User: What surface of this bacterial metal-dependent transcriptional regulator does the starting nanobody cover?

Target: MTPKREDYLKLIFELGGDEVKVNNKQIVSGLDVSAASVSEMISKLVKEDLVEHSPYQGVQLTEKGLKKASTLIRKHRIWEVFLVEHLNYTWND

Nanobody: EVQLVESGGGVVQPGGSLRLSCVASRIIVRYNNMAWYRQTPGNQRDWLATILTNGRILYADSVKGRFTVSRDNAKNTVYLQMNSLRPEDTALYYCRDKDYLYWGQGTLVTVSS

Co-folded model of the target and the binder:
């Protein structure tokens, strides 16, 4: 499945993109996509004010981007915790 | 509220080792992505590492091979093992909860001869 906008935001955040610039090579490796695809998505994220792009240094989350990334991670975490509790309950029966 | 309490900082000679601890309360480290950062005076904060809930650990290139992150779910604690310390590692070290964006107070590491 092709990585979506949300996958980029989450990866950038986990690579410290809330505090440091994340270079495009890290994103290429992390999502296993082409450099062209990364550049195209970064342009979209910049237009949406979710990241700031610094030529030759990489991207960093804006305040808006950080709020979105953290919300996405928390939503995924709620589902993950539910599955663990369900499996433990089923296992212990 | 969430509390993250770092400890283990101190003064150490170049080439030495330190182990930092981050004890969490009101969150469960097993179910939170947790990270280590550091800051030197007058500079932006640097990201060092993130430990994901699935156990995968992401490291900054600057510390890969020298620093190791681990966690102890029973003690609700995340660790940063720092080896082969250099004067440029002198900084205030912070633990962070990446799910809810809480910071610890920091613990100071000074590397000097």
């Amino acid at each position: 499945m092709t990585p979506k906008r949300e996958d980029y935001l989450k990866l950038i955040f986990e690579l410290g993109g809330d505090e440091v610039k994340v270079n495009n090579k890290q994103i290429v490796s992390g999502l296993d996509v082409s450099a062209a695809s990364v550049s195209e998505m970064i342009s979209k994220l910049v237009k949406e004010d979710l990241v700031e792009h610094s030529p030759y240094q990489g991207v960093q989350l804006t305040e808006k981007g950080l709020k979105k990334a953290s919300t996405l991670i928390r939503k995924h975490r709620i589902w993950e915790v539910f599955l663990v509790e369900h499996l433990n309950y089923t296992w212990n029966d | 509220e969430v509390q993250l309490v770092e400890s283990g900082g101190g003064v150490v000679q170049p080439g030495g080792s330190l182990r930092l601890s981050c004890v969490a309360s009101r969150i469960i480290v097993r179910y939170n992505n947790m990270a280590w950062y550091r800051q030197t005076p007058g500079n932006q904060r640097d990201w060092l590492a993130t430990i994901l809930t699935n156990g995968r650990i992401l490291y900054a290139d600057s510390v890969k091979g020298r620093f190791t992150v681990s966690r102890d779910n029973a003690k609700n604690t995340v660790y940063l093992q720092m080896n082969s310390l250099r004067p440029e590692d002198t900084a205030l070290y912070y633990c962070r909860d990446k799910d809810y964006l809480y910071w610890g107070q920091g613990t100071l590491v000074t590397v000097s001869s």

Reply: It covers the target's helical F13, E14 and L15, the following loop with acidic D18 and E19, and a helical stretch bearing I73, R74, R77, V81 and V84. Numbering runs sequentially along each chain, without an antibody scheme. All structures and binding effects here are computed, not measured.

User: The first mutant changes the binder's N to Y at position 33 in CDR1 and L to W at position 101 in CDR3. N33 hydrogen-bonds to target E14 and R77; L101 lies against target F13, L66 and S70. What happens?

Reply: The predicted effect is negative, so the starting design remains the baseline. No reliable binding arrangement emerges. Either larger ring may crowd the interface.

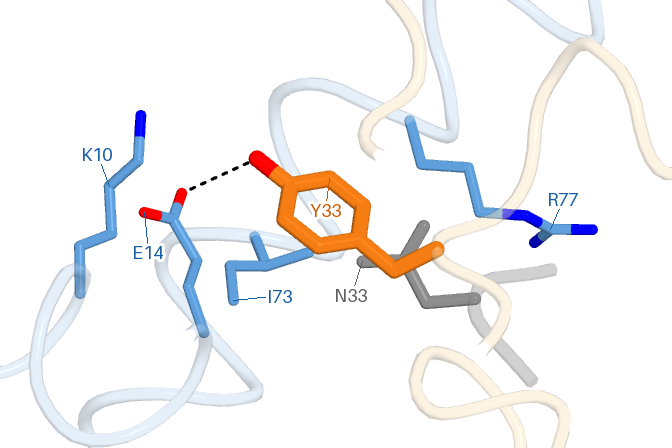
N to Y at position 33 near target E14 and R77, with the old side chain gray, the new one orange and target residues blue. The close-ups each come from a single predicted structure, whose polar contacts are dashed; the text follows the consensus of the predictions, so the two can differ.

User: What about L to F at position 52 in CDR2, with R to Q at position 96 in CDR3? The leucine touches target E14, and the arginine forms a salt bridge with target D18.

Reply: This mutant is inferior by the score, and its placement is uncertain. Glutamine cannot keep the charge pairing, though the ring could also be responsible.

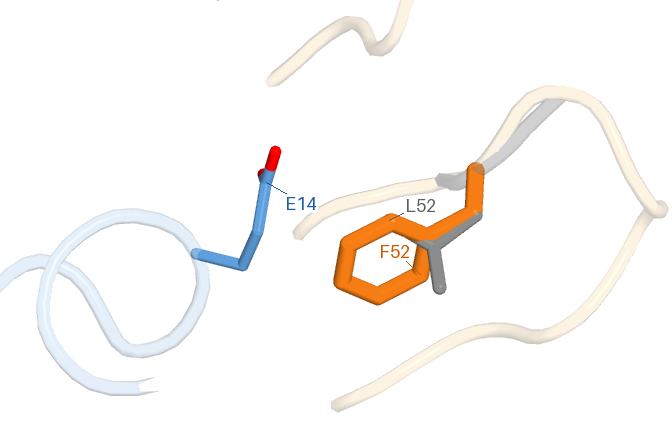
L to F at position 52, overlaid beside target E14.

User: Take Y to F at position 31 in CDR1 and K to M at position 98 in CDR3. Y31 touches target V81 and V84, its backbone bonding to R77. K98 pairs with target D18 and both touches and hydrogen-bonds to F13.

Reply: These mutations are predicted to be advantageous and form the new baseline. F31 keeps the tyrosine's contacts, while M98 only grazes target F13 and G16. Binder R30 gains a salt bridge to target E80, and binder R56 bonds to the backbone of target G30. Those gains may outweigh the lost bonds, but neither mutation can be credited alone.

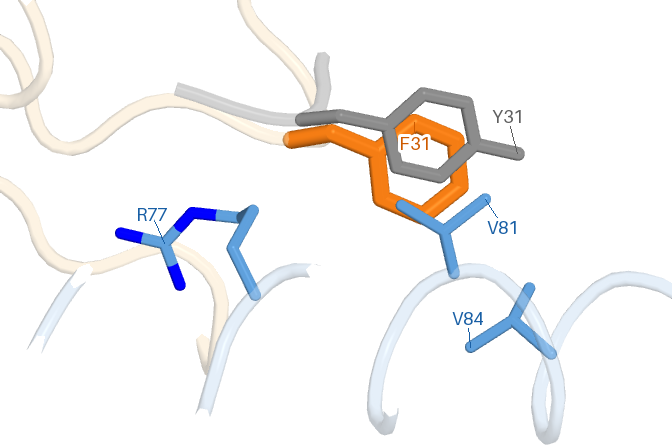
Y to F at position 31, with target R77, V81 and V84.

User: In CDR2, T53 hydrogen-bonds to target R77 and E80, and R56 has that bond to G30. How do T to S at position 53 and R to K at position 56 fare?

Reply: They are predicted to destabilize the complex. S53 keeps only the bond to R77, and K56 finds no lasting partner, so a thinner polar network may be the cost.

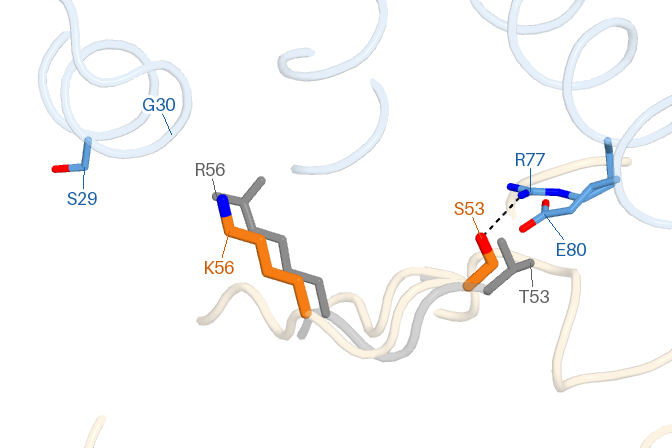
T to S at position 53 and R to K at position 56, with target S29, G30, R77 and E80.

User: Suppose T to S at position 53 comes instead with D to V at position 99, a CDR3 residue salt-bridged to target R77.

Reply: The predicted effect is negative. S53 retains both hydrogen bonds, and V99 rests against target R74 and R77, its backbone bonding to R74. The salt bridge disappears, as does binder R56's bond, and the new packing apparently falls short here.

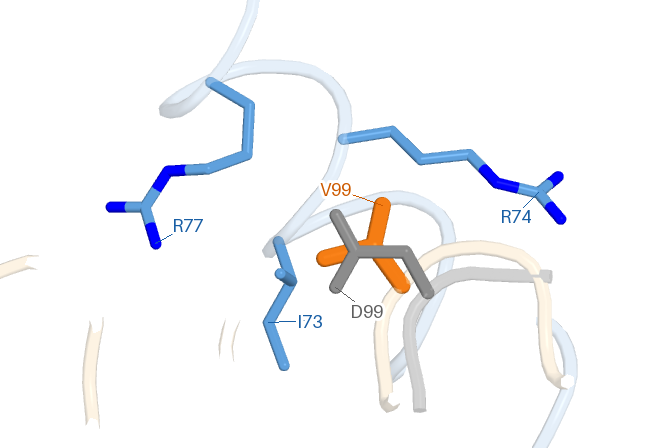
D to V at position 99, with target I73, R74 and R77.

User: And F to L at position 31, whose ring covers target V81 and V84, plus D to E at position 99, the partner of R77?

Reply: The pair is predicted to be damaging. E99 preserves the salt bridge, but L31 misses both valines, and binder R30 releases target E80. These losses may outweigh new salt bridges to target E19.

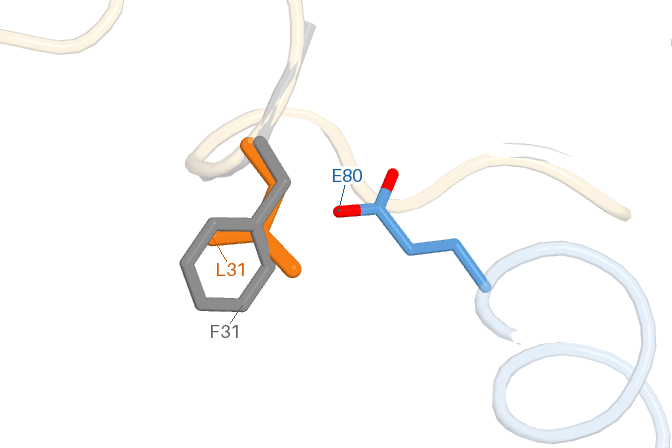
F to L at position 31, overlaid near target E80.

User: What of T to D at position 50 and N to K at position 54, both in CDR2? T50 bonds to the backbone of target E14, while N54 has no regular partner.

Reply: The mutant is far inferior by the score, with no dependable docking. Placing a carboxylate beside acidic E14 is a plausible cause.

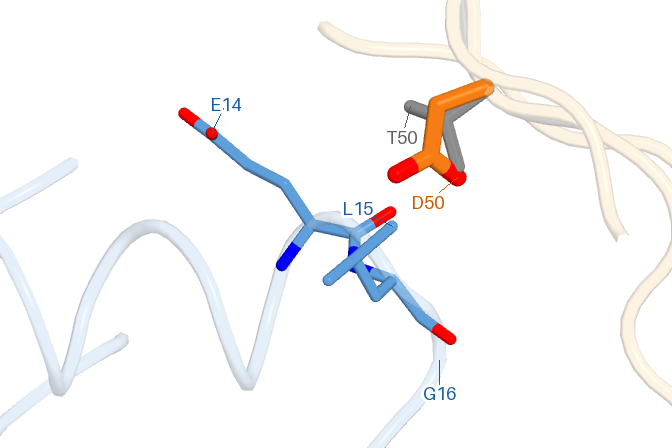
T to D at position 50, overlaid near target E14, L15 and G16.

User: Consider T to R at position 53, bonded to target R77 and E80, and Y to F at position 100, a CDR3 residue brushing target R74.

Reply: The predicted effect is negative. R53 pairs with E80 and bonds to the backbone of target I73, while F100 touches R77. However, binder R30 loses E80 and binder N33 loses R77, so the arginine may merely displace existing interactions.

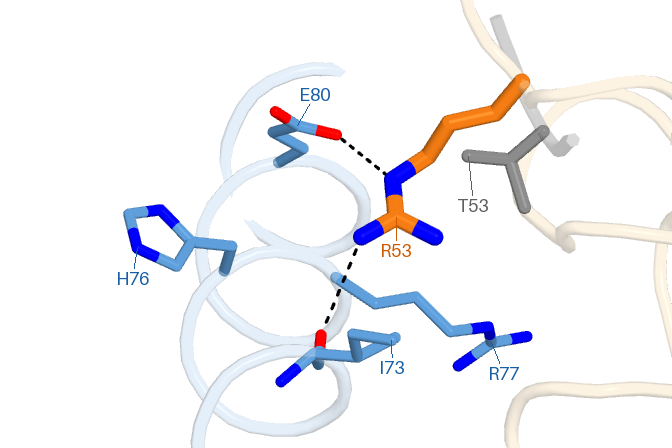
T to R at position 53, with target I73, H76, R77 and E80.

User: Now take N to G at position 33 with D to V at position 99. Both old side chains engage target R77.

Reply: This combination is predicted to stabilize the complex and becomes the baseline. The binder shifts: G33 skims target E14, while V99 packs against target I73 and R77 and bonds through its backbone to R74. Binder L52 reaches target L11, W47 reaches target Q26, and T53 now bonds to E14. Since V99 accompanied a loss earlier, its value seems context-dependent; glycine may make room for this fit.

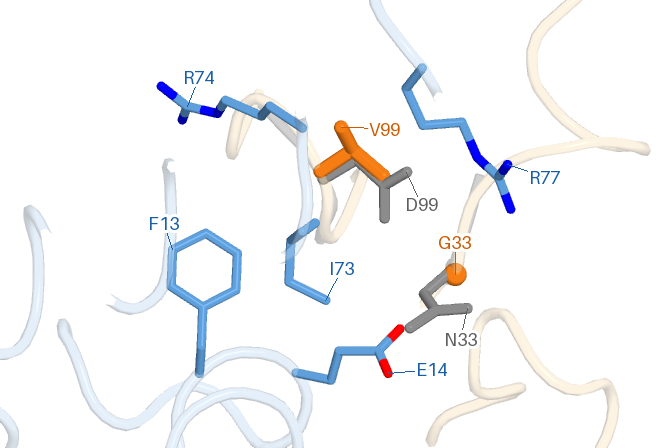
N to G at position 33 and D to V at position 99, overlaid with target F13, E14, I73, R74 and R77.

User: T53 and M98 now both contact target E14. What follows from T to I at position 53 and M to K at position 98?

Reply: The predicted effect is strongly negative. The binder moves, with K98 pairing with target D18 and E19 and I53 scarcely reaching target R77. Isoleucine lacks threonine's hydroxyl, and the new salt bridges apparently cannot replace the lost hold on E14 and L11.

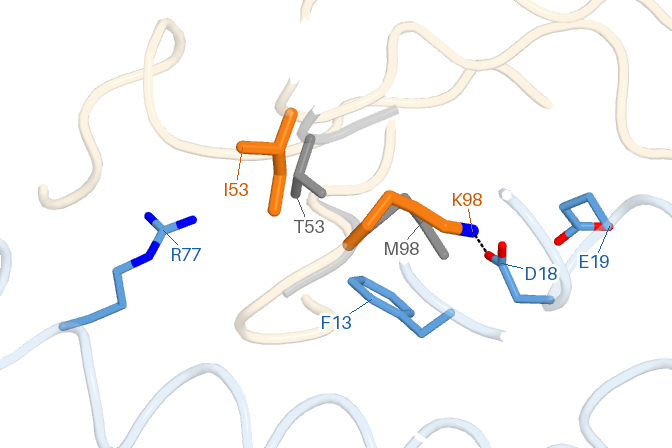
T to I at position 53 and M to K at position 98, overlaid with target F13, D18, E19 and R77.

User: How about L to F at position 52, which sits against target L11 and E14, with Y to M at position 102, a CDR3 residue without steady contact?

Reply: They are predicted to be highly damaging. F52 adds contact with target L15 and M102 stays uninvolved, but binder T53 loses its bonds to E14. The ring may push its neighbor out of position.

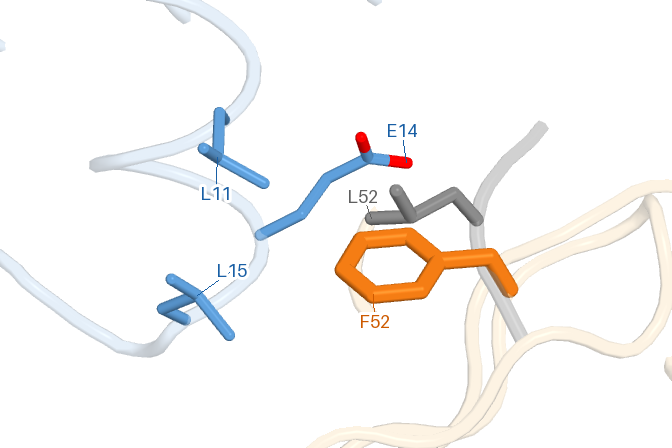
L to F at position 52, with target L11, E14 and L15.

User: What if L to Q at position 52, on that same patch, accompanies V to I at position 99, which lies against target I73 and R77?

Reply: The result is much inferior by the score, and the binder has no convincing placement. Glutamine may be too polar for L11, or isoleucine too large for its spot.

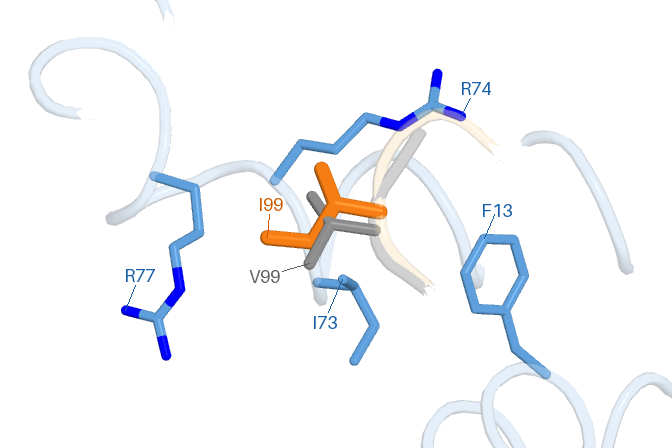
V to I at position 99, overlaid with target F13, I73, R74 and R77.

User: F31 now touches target E80 and bonds through its backbone to R77, while R56 bonds to the backbone of target S29. What about F to Y at position 31 and R to K at position 56?

Reply: This mutant is superior by the score and is carried forward as the baseline. Both hydrogen bonds persist, and the E80 contact goes. The contacts do not explain the gain.

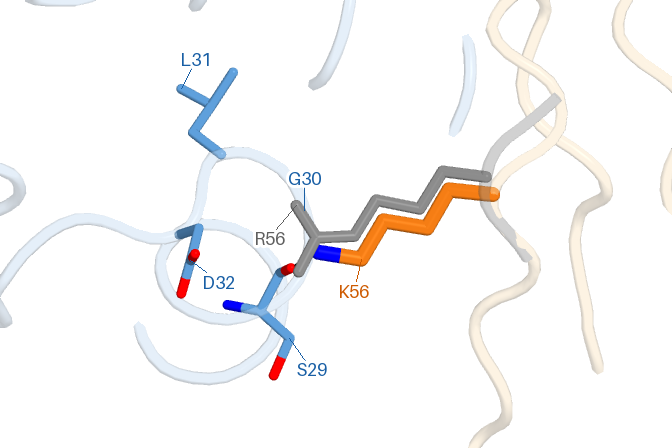
R to K at position 56, with target S29, G30, L31 and D32.

User: Within CDR1, take I to F at position 28, touching target V84, and G to D at position 33, just beside target E14.

Reply: They are predicted to destabilize the complex greatly. F28 still touches V84, and D33 pairs with target R77 but sits close to negatively charged E14. Repulsion may drive the accompanying shift, which breaks contacts with target L11 and Q26.

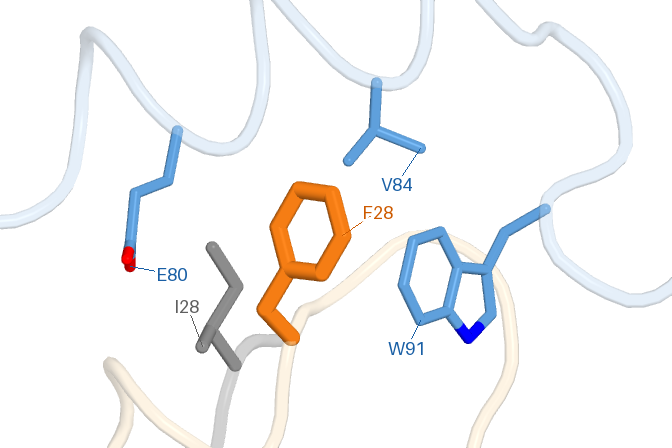
I to F at position 28, with target E80, V84 and W91.

User: And R to Y at position 26, a CDR1 residue salt-bridged to target E85, with L to Y at position 52, against target L11 and E14?

Reply: The predicted effect is heavily negative, and the binding geometry is unresolved. Both the lost charge and the bulk at position 52 could contribute.

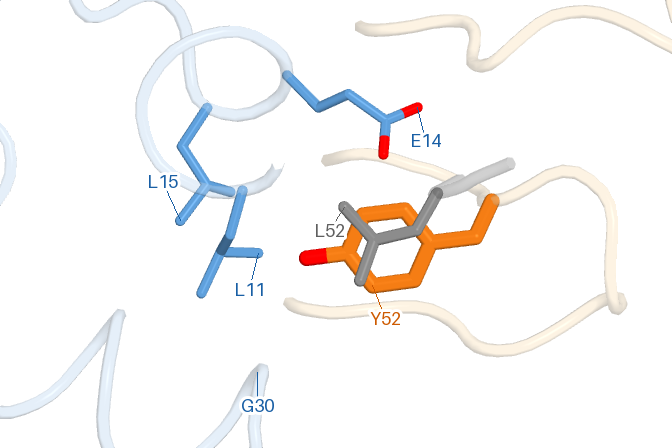
L to Y at position 52, overlaid with target L11, E14, L15 and G30.

User: How do V to P at position 99 and L to I at position 101 compare? The valine contacts target I73, R74 and R77, the leucine target F13 and D18.

Reply: They are predicted to be very damaging. P99 keeps I73 and R74 but loses R77, and I101 keeps only F13. The binder shifts, losing Y31's bond to R77 and T53's bonds to E14. Proline's rigidity or isoleucine's branching may reshape CDR3.

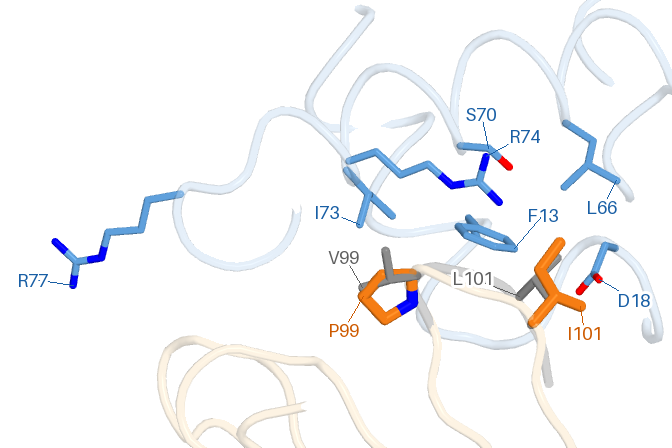
V to P at position 99 and L to I at position 101, with target F13, D18, I73, R74 and R77.

User: In CDR2, L52 meets target L11 and E14, and L58 covers target L15, S29 and G30. What about L to W at position 52 and L to D at position 58?

Reply: The mutant is far inferior by the score, without a trustworthy model of the complex. Tryptophan may not fit, and aspartate would be costly to bury against L15.

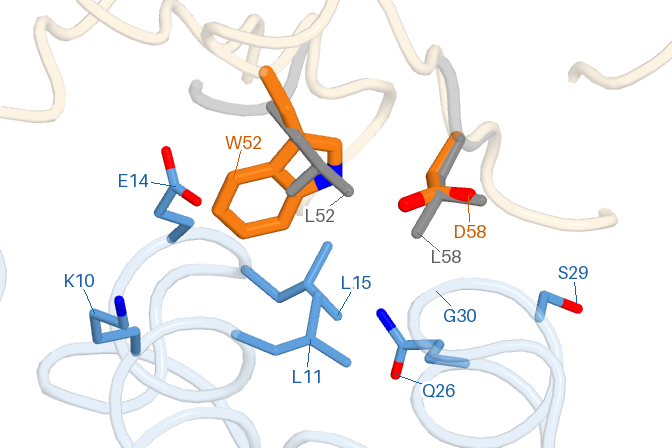
L to W at position 52 and L to D at position 58, overlaid with target L11, E14, L15, S29 and G30.

User: What about G to S at position 33 and L to I at position 52, both next to target E14?

Reply: The predicted effect is sharply negative. S33 bonds to E14, but binder T53 stops doing so, and I52 makes only glancing contact with target L11 and E14. Serine may compete with T53, or the differently branched isoleucine may fit poorly.

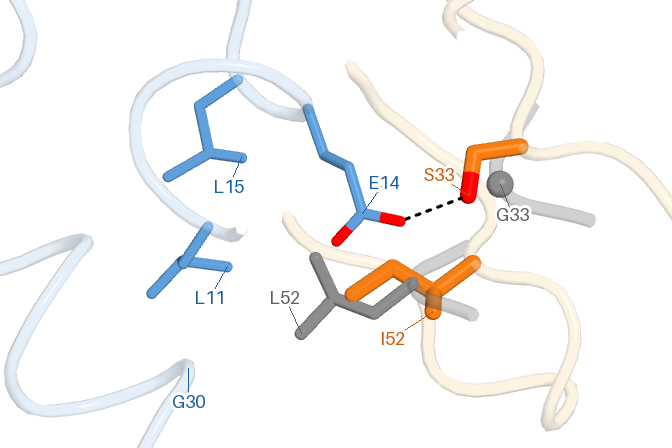
G to S at position 33 and L to I at position 52, with target L11, E14, L15 and G30.

User: And L to Q at position 52 with L to S at position 58, the leucines against target L11 and L15 respectively?

Reply: These are predicted to destabilize the complex severely, and no clear docking emerges. Polar replacements probably give up the hydrophobic packing on that helix.

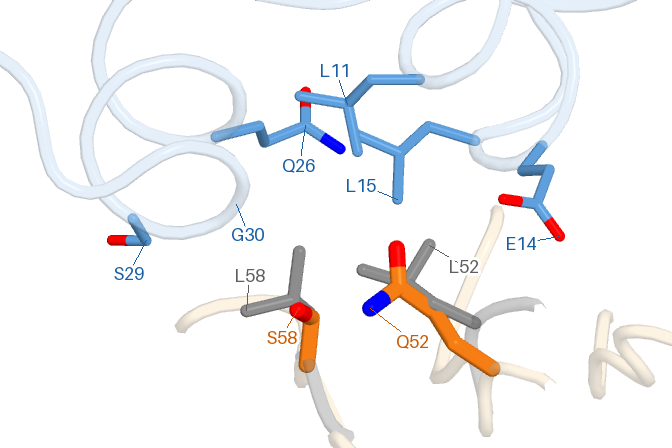
L to Q at position 52 and L to S at position 58, overlaid with target L11, E14, L15, Q26, S29 and G30.

User: Which design is best overall?

Reply: The baseline carrying G33, K56, M98 and V99, with Y31 restored, is far superior to the start by the score, and its interface is predicted with confidence.

Its sequence is: EVQLVESGGGVVQPGGSLRLSCVASRIIVRYNGMAWYRQTPGNQRDWLATILTNGKILYADSVKGRFTVSRDNAKNTVYLQMNSLRPEDTALYYCRDMVYLYWGQGTLVTVSS

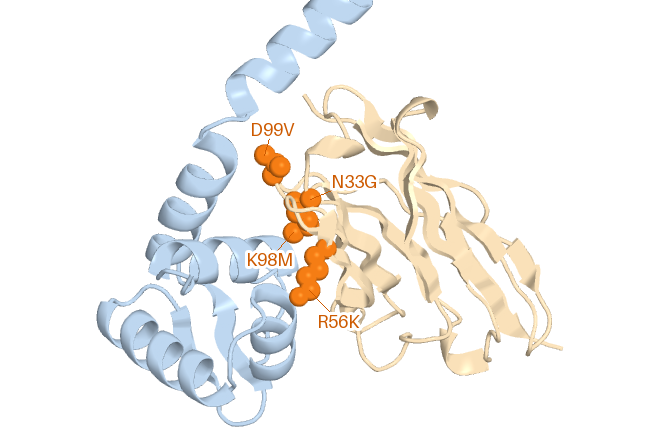
The final complex, with the target pale blue, the binder pale orange and side chains that differ from the start as orange spheres.

User: What does this target want from a binder?

Reply: The predictions favor a close fit around target E14, with hydrogen bonds from binder T50 and T53, packing from M98, and glycine leaving room at position 33. They favor leucines at binder positions 52 and 58 against target L11 and L15. Every replacement of L52 belongs to an inferior mutant, though always alongside another mutation.

On the other helix, the preferred design sets compact, hydrophobic V99 against target I73 and R77, while binder N32 and the backbone of Y31 hydrogen-bond to R77. Binder L101 covers target F13. Complementary charges complete the modelled interface: binder R26 with target E85, R96 with target D18, and D61 with target K25.

The predictions argue against acidic residues beside E14, aromatic rings at position 52, polar replacements for the CDR2 leucines, and new salt bridges gained at the expense of the fit around E14 and L11.